# Minibinder variants against the flagellar brake protein YcgR

A tyrosine projecting from a short helix, beside a stretch of largely nonpolar β-strands, marks the site studied here on the flagellar brake protein YcgR from Rhodocyclales. All structures and binding changes are computed predictions, not laboratory measurements.

Target sequence: MSLKFELLQADDYSRYLLRGRTDILFNLRGMIQKRAMLSAFIDASADSFLTAIVALSPDENHLVLDAASDETVNRRVEAAEQLICVTQLDRIKVQFAARGIQRIQHEGHDAFRVRVPEVMLRLQRREYFRLTAPSSHSLTCLIPMTIGGEQREISVEASVLDISGGGLSITVPSEGMVVEPDMEFANCRLMLPETGAIVTSLRVRNLFRVTNRDGSITLRAGCEFIHLSSNMASTIQRYILKVERERNARERIR

Starting 65-residue minibinder: MKTDEEIFAEQLAQLSDMTPDEKEEMLEGFMEYASENGGSGKSFMELFDEHLAAFREYLAEKRKQ

Co-folded model of the target and the binder:
Amino acid sequence: MSLKFELLQADDYSRYLLRGRTDILFNLRGMIQKRAMLSAFIDASADSFLTAIVALSPDENHLVLDAASDETVNRRVEAAEQLICVTQLDRIKVQFAARGIQRIQHEGHDAFRVRVPEVMLRLQRREYFRLTAPSSHSLTCLIPMTIGGEQREISVEASVLDISGGGLSITVPSEGMVVEPDMEFANCRLMLPETGAIVTSLRVRNLFRVTNRDGSITLRAGCEFIHLSSNMASTIQRYILKVERERNARERIR
Amino acid sequence: MKTDEEIFAEQLAQLSDMTPDEKEEMLEGFMEYASENGGSGKSFMELFDEHLAAFREYLAEKRKQ
């Protein structure tokens, strides 16, 4: 018995690992219902793609994942031993390995059938400080940019995907904005509905391309607030708490 | 090829010097980092090693306070 296997059997890990079939299936059904996005890493390689669990088989021994848009990726998945799947920007963090990969057609679309995992890493901690943008209103950030030789300043509007006390994530507009890691944007205006406007500098911490289910590419930037005043920080906190309270009230009424 | 239990064991063994709360903070941050950095040209374990290194620097600074 390896040292790694002995560590997995220690009670220290029981709070992070789900091994019960009933608990695993409950979480998988929840991910299907919520249409949770997953990042799927192909074996030990640098290749990954965005997917989702679209179904459980009728006997609940297999699950169905959306195929990638890139056929080269799909051929690598088909030849792979496993996918390591991690939830994409979800309040409940889940990691599992998907094995027994078979390429299939599911309701007219390419998909992969894989075995239901026998163990799952699951963290059920309250997410500290990251609020997904509410569906009830658009959350936007205006980013001032200087147009080259004319020395003109324009504002580029970016959609905000989530916000926390320390930063936000945006969808980078396809036009008018060039984004590189560690770039800084001064005097950005974050428009918080019913709460007010925030002026702050943003620094790009990470940048990545997301391949959506329909095959389109979305460029996303994770940004940090720089030199956020205590007054502006309090305003962000009030907005986050307000939206959280509104969400909790709706869940209790259901 | 590593099983999902061997992957988890490898990840968790590297955190053995952390408190339960620190382990949860590390793992939560890593899973968010990994999910946001798919397609970065880095493998799952490369992303794990990077986040772990950054988290250890964070812990060292936090403990000085």
């Amino acid at each position: 018995m390896s040292l790694k296997f002995e560590l997995l059997q220690a009670d220290d890990y029981s709070r992070y690992l789900l091994r019960g079939r009933t608990d695993i299936l409950f979480n998988l059904r929840g991910m299907i219902q919520k249409r949770a996005m997953l990042s799927a890493f192909i074996d030990a390689s640098a290749d990954s793609f965005l997917t989702a669990i679209v179904a459980l088989s009728p006997d609940e021994n297999h699950l169905v994942l959306d195929a990638a848009s890139d056929e080269t990726v799909n051929r690598r998945v088909e030849a792979a031993e496993q996918l390591i799947c991690v939830t994409q920007l979800d309040r409940i963090k889940v990691q599992f390995a998907a094995r027994g990969i078979q390429r299939i057609q599911h309701e007219g679309h390419d998909a992969f059938r894989v075995r239901v995992p026998e163990v799952m890493l699951r963290l059920q901690r309250r997410e500290y400080f990251r609020l997904t943008a509410p569906s009830s209103h658009s959350l936007t950030c205006l980013i001032p940019m200087t147009i080259g030789g004319e020395q003109r300043e324009i504002s580029v509007e970016a959609s905000v995907l989530d916000i926390s006390g320390g930063g936000l994530s945006i969808t980078v507009p396809s036009e008018g904005m060039v984004v590189e890691p560690d770039m800084e944007f001064a005097n950005c205006r974050l428009m918080l509905p019913e709460t007010g406007a925030i002026v702050t500098s943003l620094r790009v911490r990470n940048l990545f391309r997301v391949t959506n289910r329909d095959g389109s590419i979305t460029l996303r930037a994770g940004c940090e607030f720089i030199h956020l005043s205590s007054n502006m920080a309090s305003t962000i906190q009030r907005y986050i708490l307000k939206v959280e309270r509104e969400r909790n009230a709706r869940e209790r009424i259901r | 090829m590593k099983t999902d239990e061997e992957i988890f064991a490898e990840q968790l063994a590297q955190l053995s010097d952390m408190t339960p709360d620190e382990k949860e903070e590390m793992l939560e941050g890593f899973m968010e980092y990994a999910s946001e950095n798919g397609g970065s040209g880095k493998s799952f374990m490369e992303l794990f090693d990077e986040h772990l290194a950054a988290f250890r620097e964070y812990l060292a600074e936090k403990r000085k306070q």

In the starting model, binder helices 1 and 2 both reach that tyrosine, target Tyr16, while helices 2 and 3 meet target Phe41. Each candidate is made from, and ranked against, the best design so far, called the reference. All mutations are in the binder.

## The surface around target Phe41

A9Y+A34F is predicted to strongly disfavor binding. In the reference, binder Ala9 in helix 1 grazes target Leu8, and Ala34 in helix 2 rests against target Phe41. The candidate cannot be placed reliably on the target. An aromatic ring may not fit where a methyl group meets Phe41, but neither mutation is tested alone.

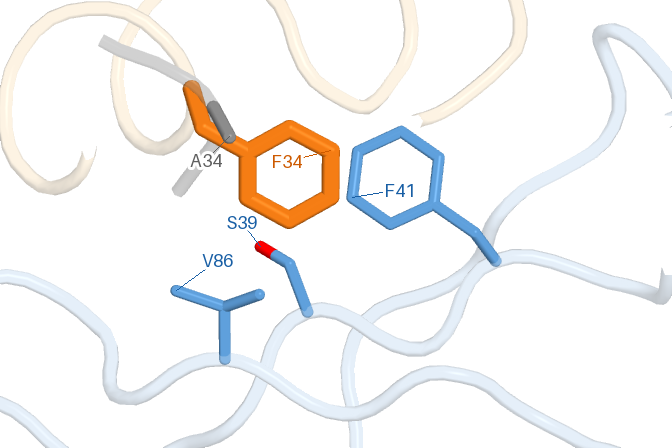
A34F near target Ser39, Phe41 and Val86, with the old side chain gray, the new one orange and target residues blue. Throughout, dashed lines are the polar contacts of just the one model drawn; a bond that most other predictions lack is treated as absent in the text.

M1N+S43Y greatly weakens predicted binding. Both are loop positions: binder Met1 lies at the edge of target Glu81 and Gln82, and binder Ser43 skims target Phe41 and the Ala44–Ala46 loop. No dependable binding mode emerges. Crowding by the tyrosine is plausible, though M1N may contribute.

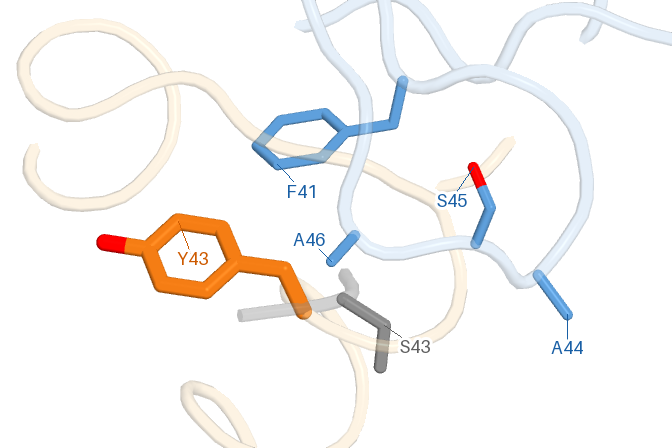
S43Y near target Phe41, Ala44, Ser45 and Ala46.

## Binder helix 2 and its neighbors

E36Y leaves the modelled hold on the target about as it was. Glutamate and tyrosine alike only brush target Gln88, suggesting that this position is too peripheral for either charge or a ring to matter.

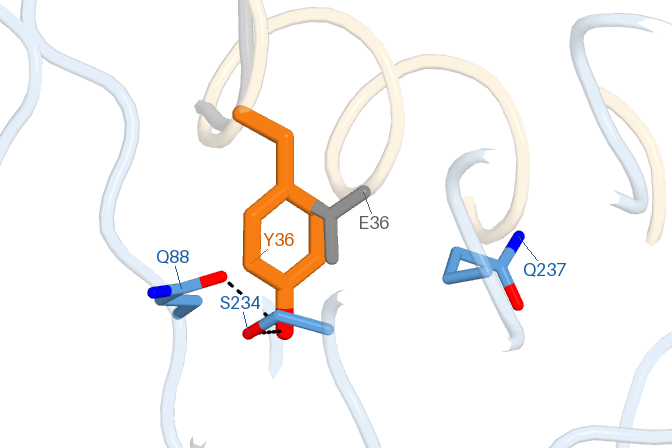
E36Y with target Gln88, Ser234 and Gln237.

Q11S+M31Y has a roughly neutral influence on predicted binding. Shortening binder Gln11 in helix 1 removes its hydrogen bond to target Gln95, but the new Tyr31 in helix 2 supplies one. Like methionine, the ring lies against target Val86 and Lys93, although it trades Val94 and Leu123 for Leu121. The binder shifts, and gains and losses may cancel.

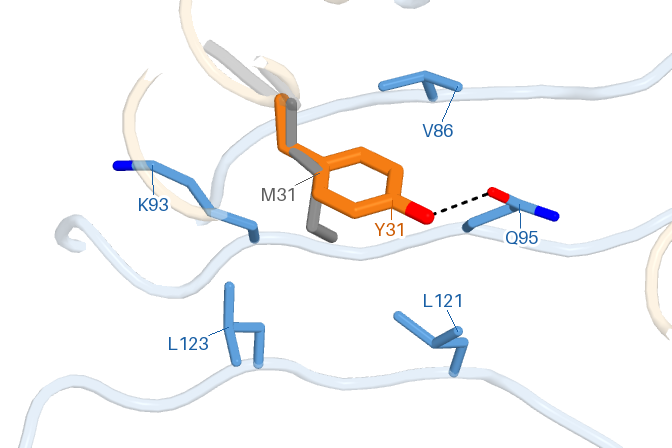
M31Y among target Val86, Lys93, Gln95, Leu121 and Leu123.

E24Y has little effect on computed binding. Binder Glu24 lies against target Tyr16. The new ring keeps that contact, reaches target Leu123 and hydrogen-bonds to the backbone of Gln124 and Arg125. The contacts do not explain why these additions bring no benefit.

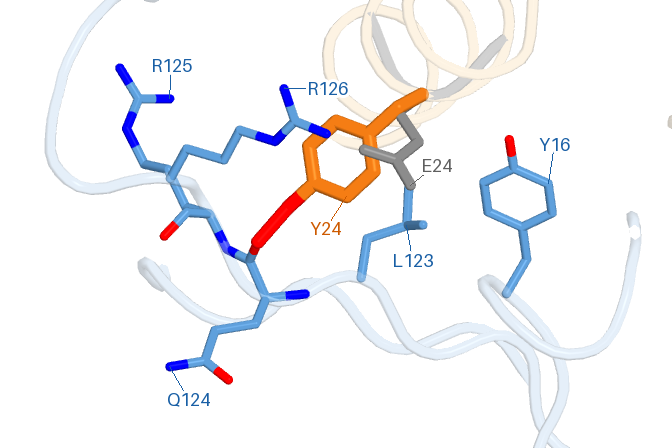
E24Y with target Tyr16, Leu123, Gln124 and Arg125.

S35T leaves the predicted grip essentially unchanged. Binder Ser35 forms backbone hydrogen bonds with target Ser39 and Gln88, whereas threonine retains only the Ser39 bond. The link to Gln88 therefore appears dispensable here. The starting design remains the reference.

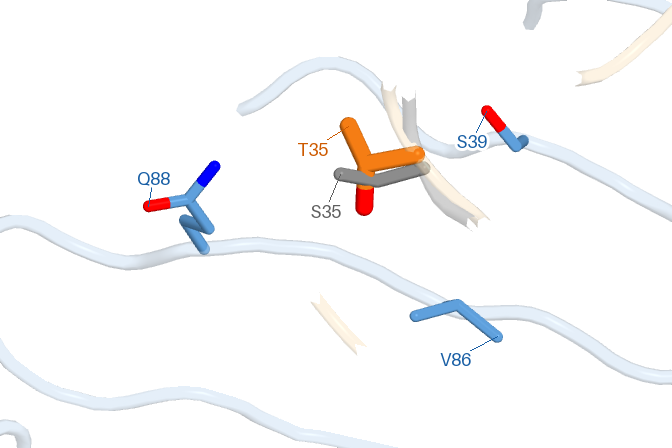
S35T near target Ser39, Val86 and Gln88.

E24D+G38H favors binding in the model and becomes the reference. Binder Asp24, one methylene shorter than glutamate, forms salt bridges with target Arg15 and Arg126 and a hydrogen bond with Tyr16. In the loop after helix 2, binder His38 settles against target Leu50, where glycine only skirted target Phe41 and Ser48. A better-placed negative charge, the added packing or both could account for the gain.

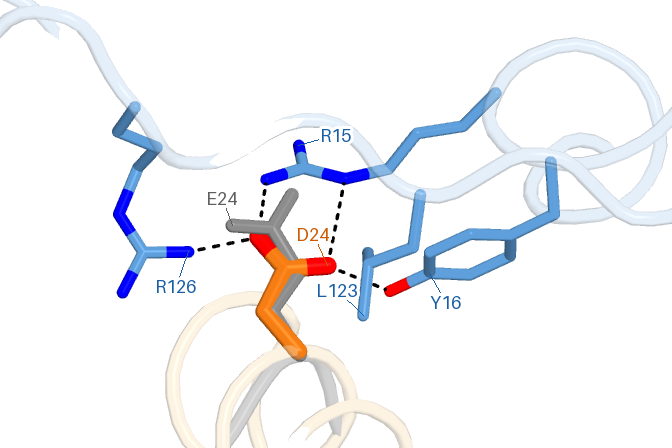
E24D with target Arg15, Tyr16, Leu123 and Arg126.

D24L+M31N sharply weakens predicted binding. Binder Leu24 touches target Tyr16, Leu123 and Arg125 but cannot make aspartate's salt bridges. Binder Asn31 hydrogen-bonds to target Thr87 while giving up methionine's contacts with target Lys93, Val94 and Leu121. Either mismatch could be costly, since a nonpolar group now sits among arginines and a polar one on a hydrophobic patch.

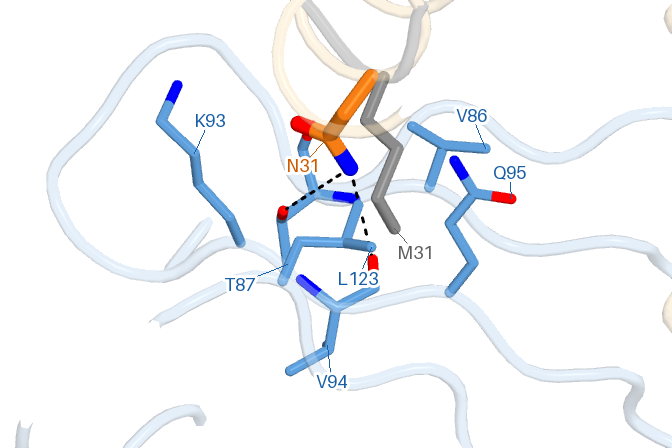
M31N among target Val86, Thr87, Lys93, Val94 and Leu123.

S35M makes the computed hold tighter and is carried forward. Binder Met35 preserves the backbone hydrogen bond to target Ser39 and extends across Val86, Thr87, Gln88 and Lys93. Its long, flexible side chain probably covers strand surface that neither serine nor threonine can reach. Binder Glu28 also gains a salt bridge with target Lys93.

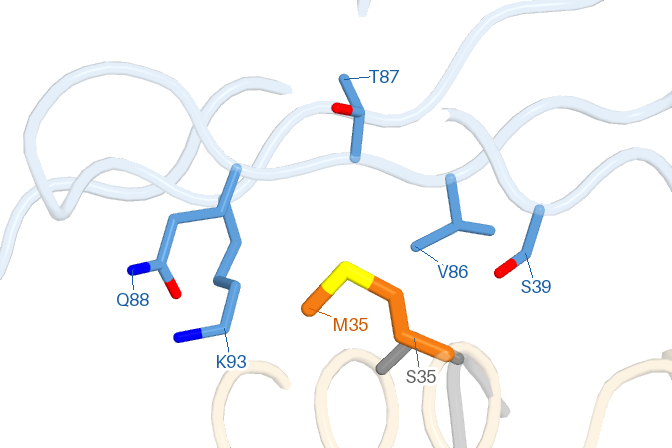
S35M with target Ser39, Val86, Thr87, Gln88 and Lys93.

S16Y+L27F is expected to heavily disfavor binding. Binder Ser16, in a loop, has no consistent partner, while Leu27 in helix 2 nestles against target Tyr16 and Leu123. The candidate's placement is too uncertain to assign contacts. Phenylalanine may be too bulky for the leucine's niche, but its effect cannot be separated from that of S16Y.

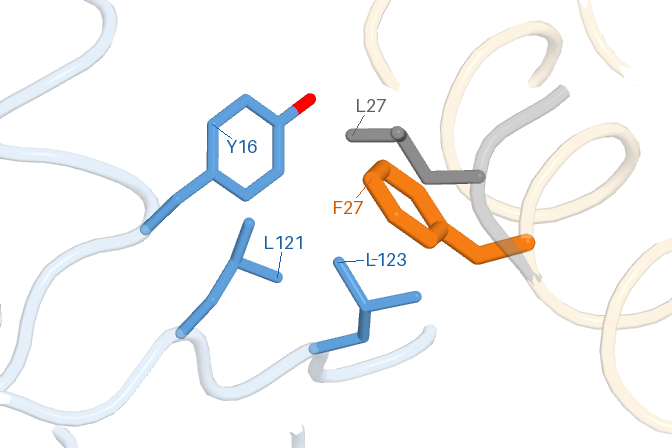
L27F near target Tyr16, Leu121 and Leu123.

## Charged residues bordering the strands

M1R weakens modelled binding. At the binder's N-terminus, arginine keeps methionine's contact with target Glu81 and adds a salt bridge to it. The contacts leave the decline unexplained, and show that a new charge pair need not improve a design.

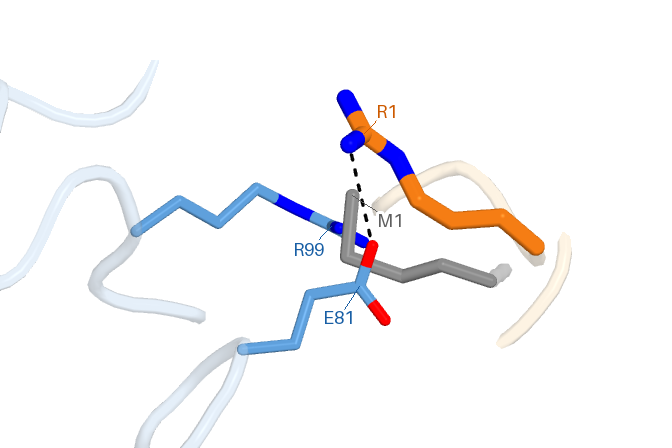
M1R with target Glu81 and Arg99.

D24G leaves the predicted hold far looser. In the reference, binder Asp24 pairs with target Arg15 and hydrogen-bonds to Tyr16, whereas glycine scarcely reaches the target. Further along helix 2, binder Leu27 loses target Tyr16 and binder Glu28 loses target Lys93. This single mutation shows that the side chain matters in the model, probably as an anchor, although glycine may also destabilize the helix.

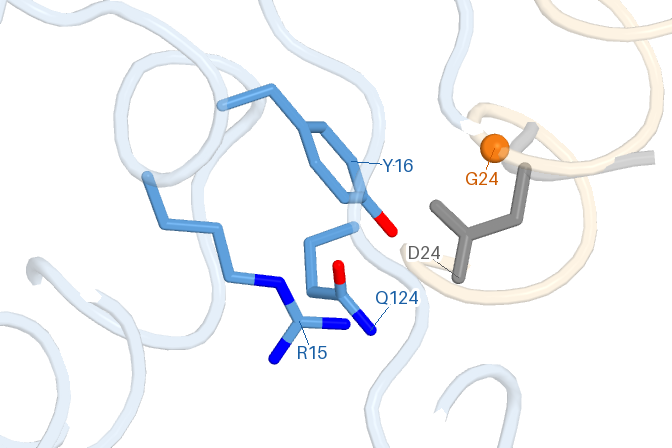
D24G near target Arg15, Tyr16 and Gln124.

## Binder helix 3 and the preceding loop

G41Y strongly disfavors computed binding. Binder Gly41 makes only glancing contact with target Ala46. Tyrosine presses against target Phe41, Ala44 and Ser45, but the binder moves and its Asp24 no longer packs against target Tyr16. The ring may lever the binder out of position, or the loop may need glycine's flexibility.

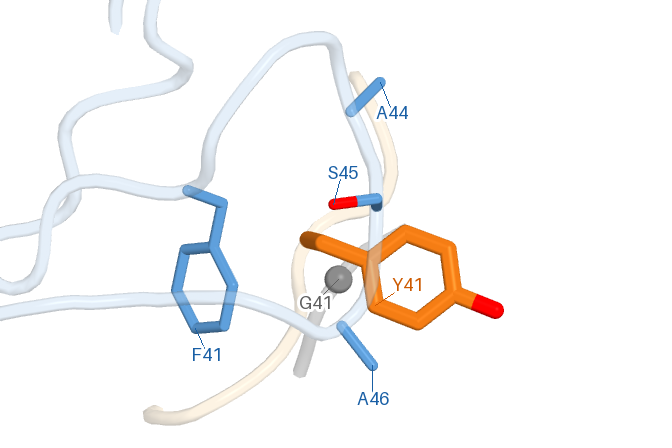
G41Y with target Phe41, Ala44, Ser45 and Ala46.

L47G greatly weakens predicted binding. Binder Leu47 in helix 3 leans on target Phe41, and without its side chain no reliable arrangement of the complex is found. Lost hydrophobic contact and a less stable helix are both plausible causes.

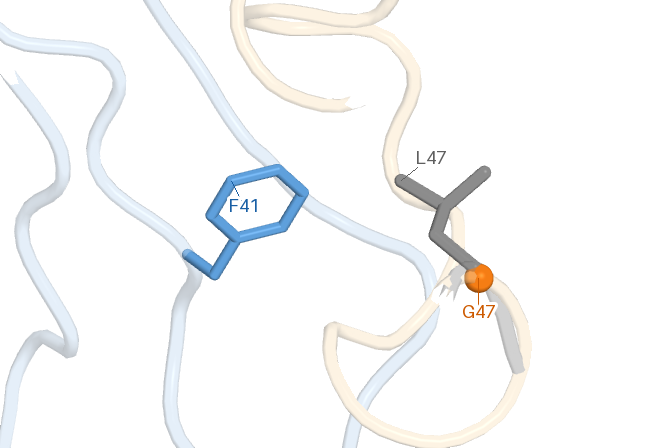
L47G beside target Phe41.

## Binder helices 1 and 2

D4W makes the modelled hold far tighter and enters the reference. Binder Asp4, early in helix 1, forms a salt bridge with target Arg99 and touches Val119. Tryptophan instead spreads over target Ile84, Gln95, Phe96, Ala97, Val119, Met120 and Leu121, with a hydrogen bond to Gln95 and a backbone hydrogen bond to Gln82. The indole, a broad nonpolar ring with a hydrogen-bond donor, appears well matched to this mostly hydrophobic patch. Binder Glu5 takes over the pairing with target Arg99, which may offset the loss of aspartate.

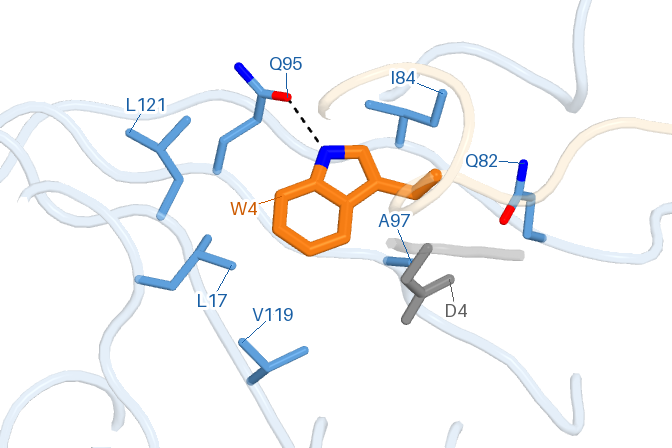
D4W among target Gln82, Ile84, Gln95, Ala97, Val119 and Leu121.

M26F has no appreciable effect on predicted binding and is not retained. Neither side chain at this helix 2 position engages the target consistently, which probably explains the tolerance.

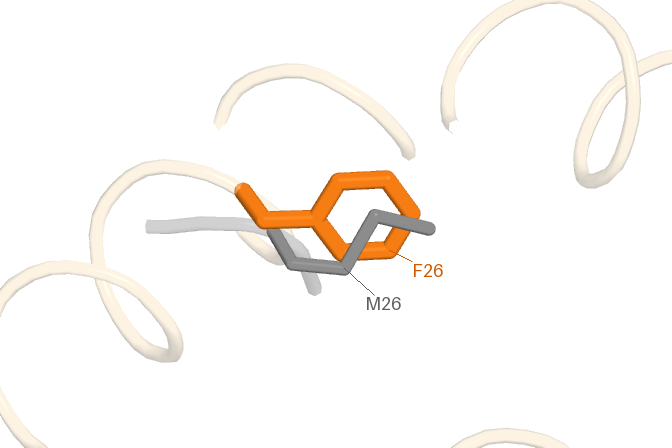
M26F, with no target residue close enough to be drawn.

## The interface as a whole

The best design carries D4W+E24D+S35M+G38H. It ranks far above the start in predicted binding, and its interface is modelled with confidence.

Final sequence: MKTWEEIFAEQLAQLSDMTPDEKDEMLEGFMEYAMENHGSGKSFMELFDEHLAAFREYLAEKRKQ

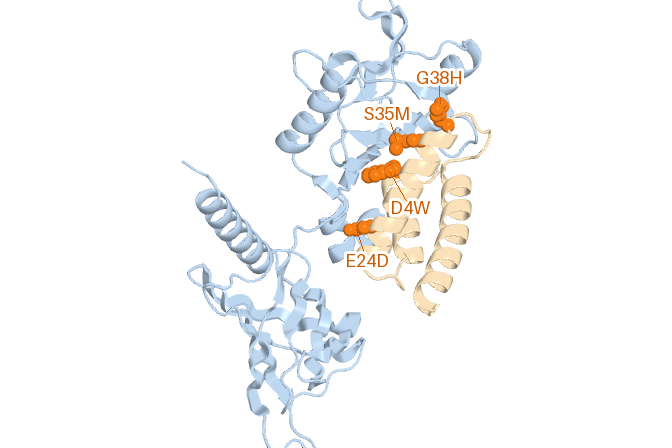
The final complex, with the target pale blue, the binder pale orange and side chains that differ from the start as orange spheres.

The predictions favor a binder that covers the target's strands with nonpolar side chains. Tryptophan suits binder position 4, over the patch around target Ile84, Val119 and Leu121. Methionine suits positions 31 and 35, near target Val86 and Lys93, although tyrosine at 31 is tolerated alongside Q11S. Around target Tyr16, the favored arrangement combines packing from binder Phe8, Leu12 and Leu27 with a short acidic residue at 24 facing target Arg15 and Arg126. That aspartate's advantage over glutamate is seen only together with binder His38. Near target Phe41, the models favor keeping leucine at binder position 47, glycine at 41 and, less certainly, small residues at 34 and 43.

The predictions argue against glycine at binder positions 24 and 47, tyrosine at 41 and arginine at 1. Paired mutations also cast doubt on aromatic rings at 27, 34 and 43, leucine at 24 and asparagine at 31. Added bulk appears most useful where it covers nonpolar strand surface, and extra contacts alone do not ensure tighter predicted binding.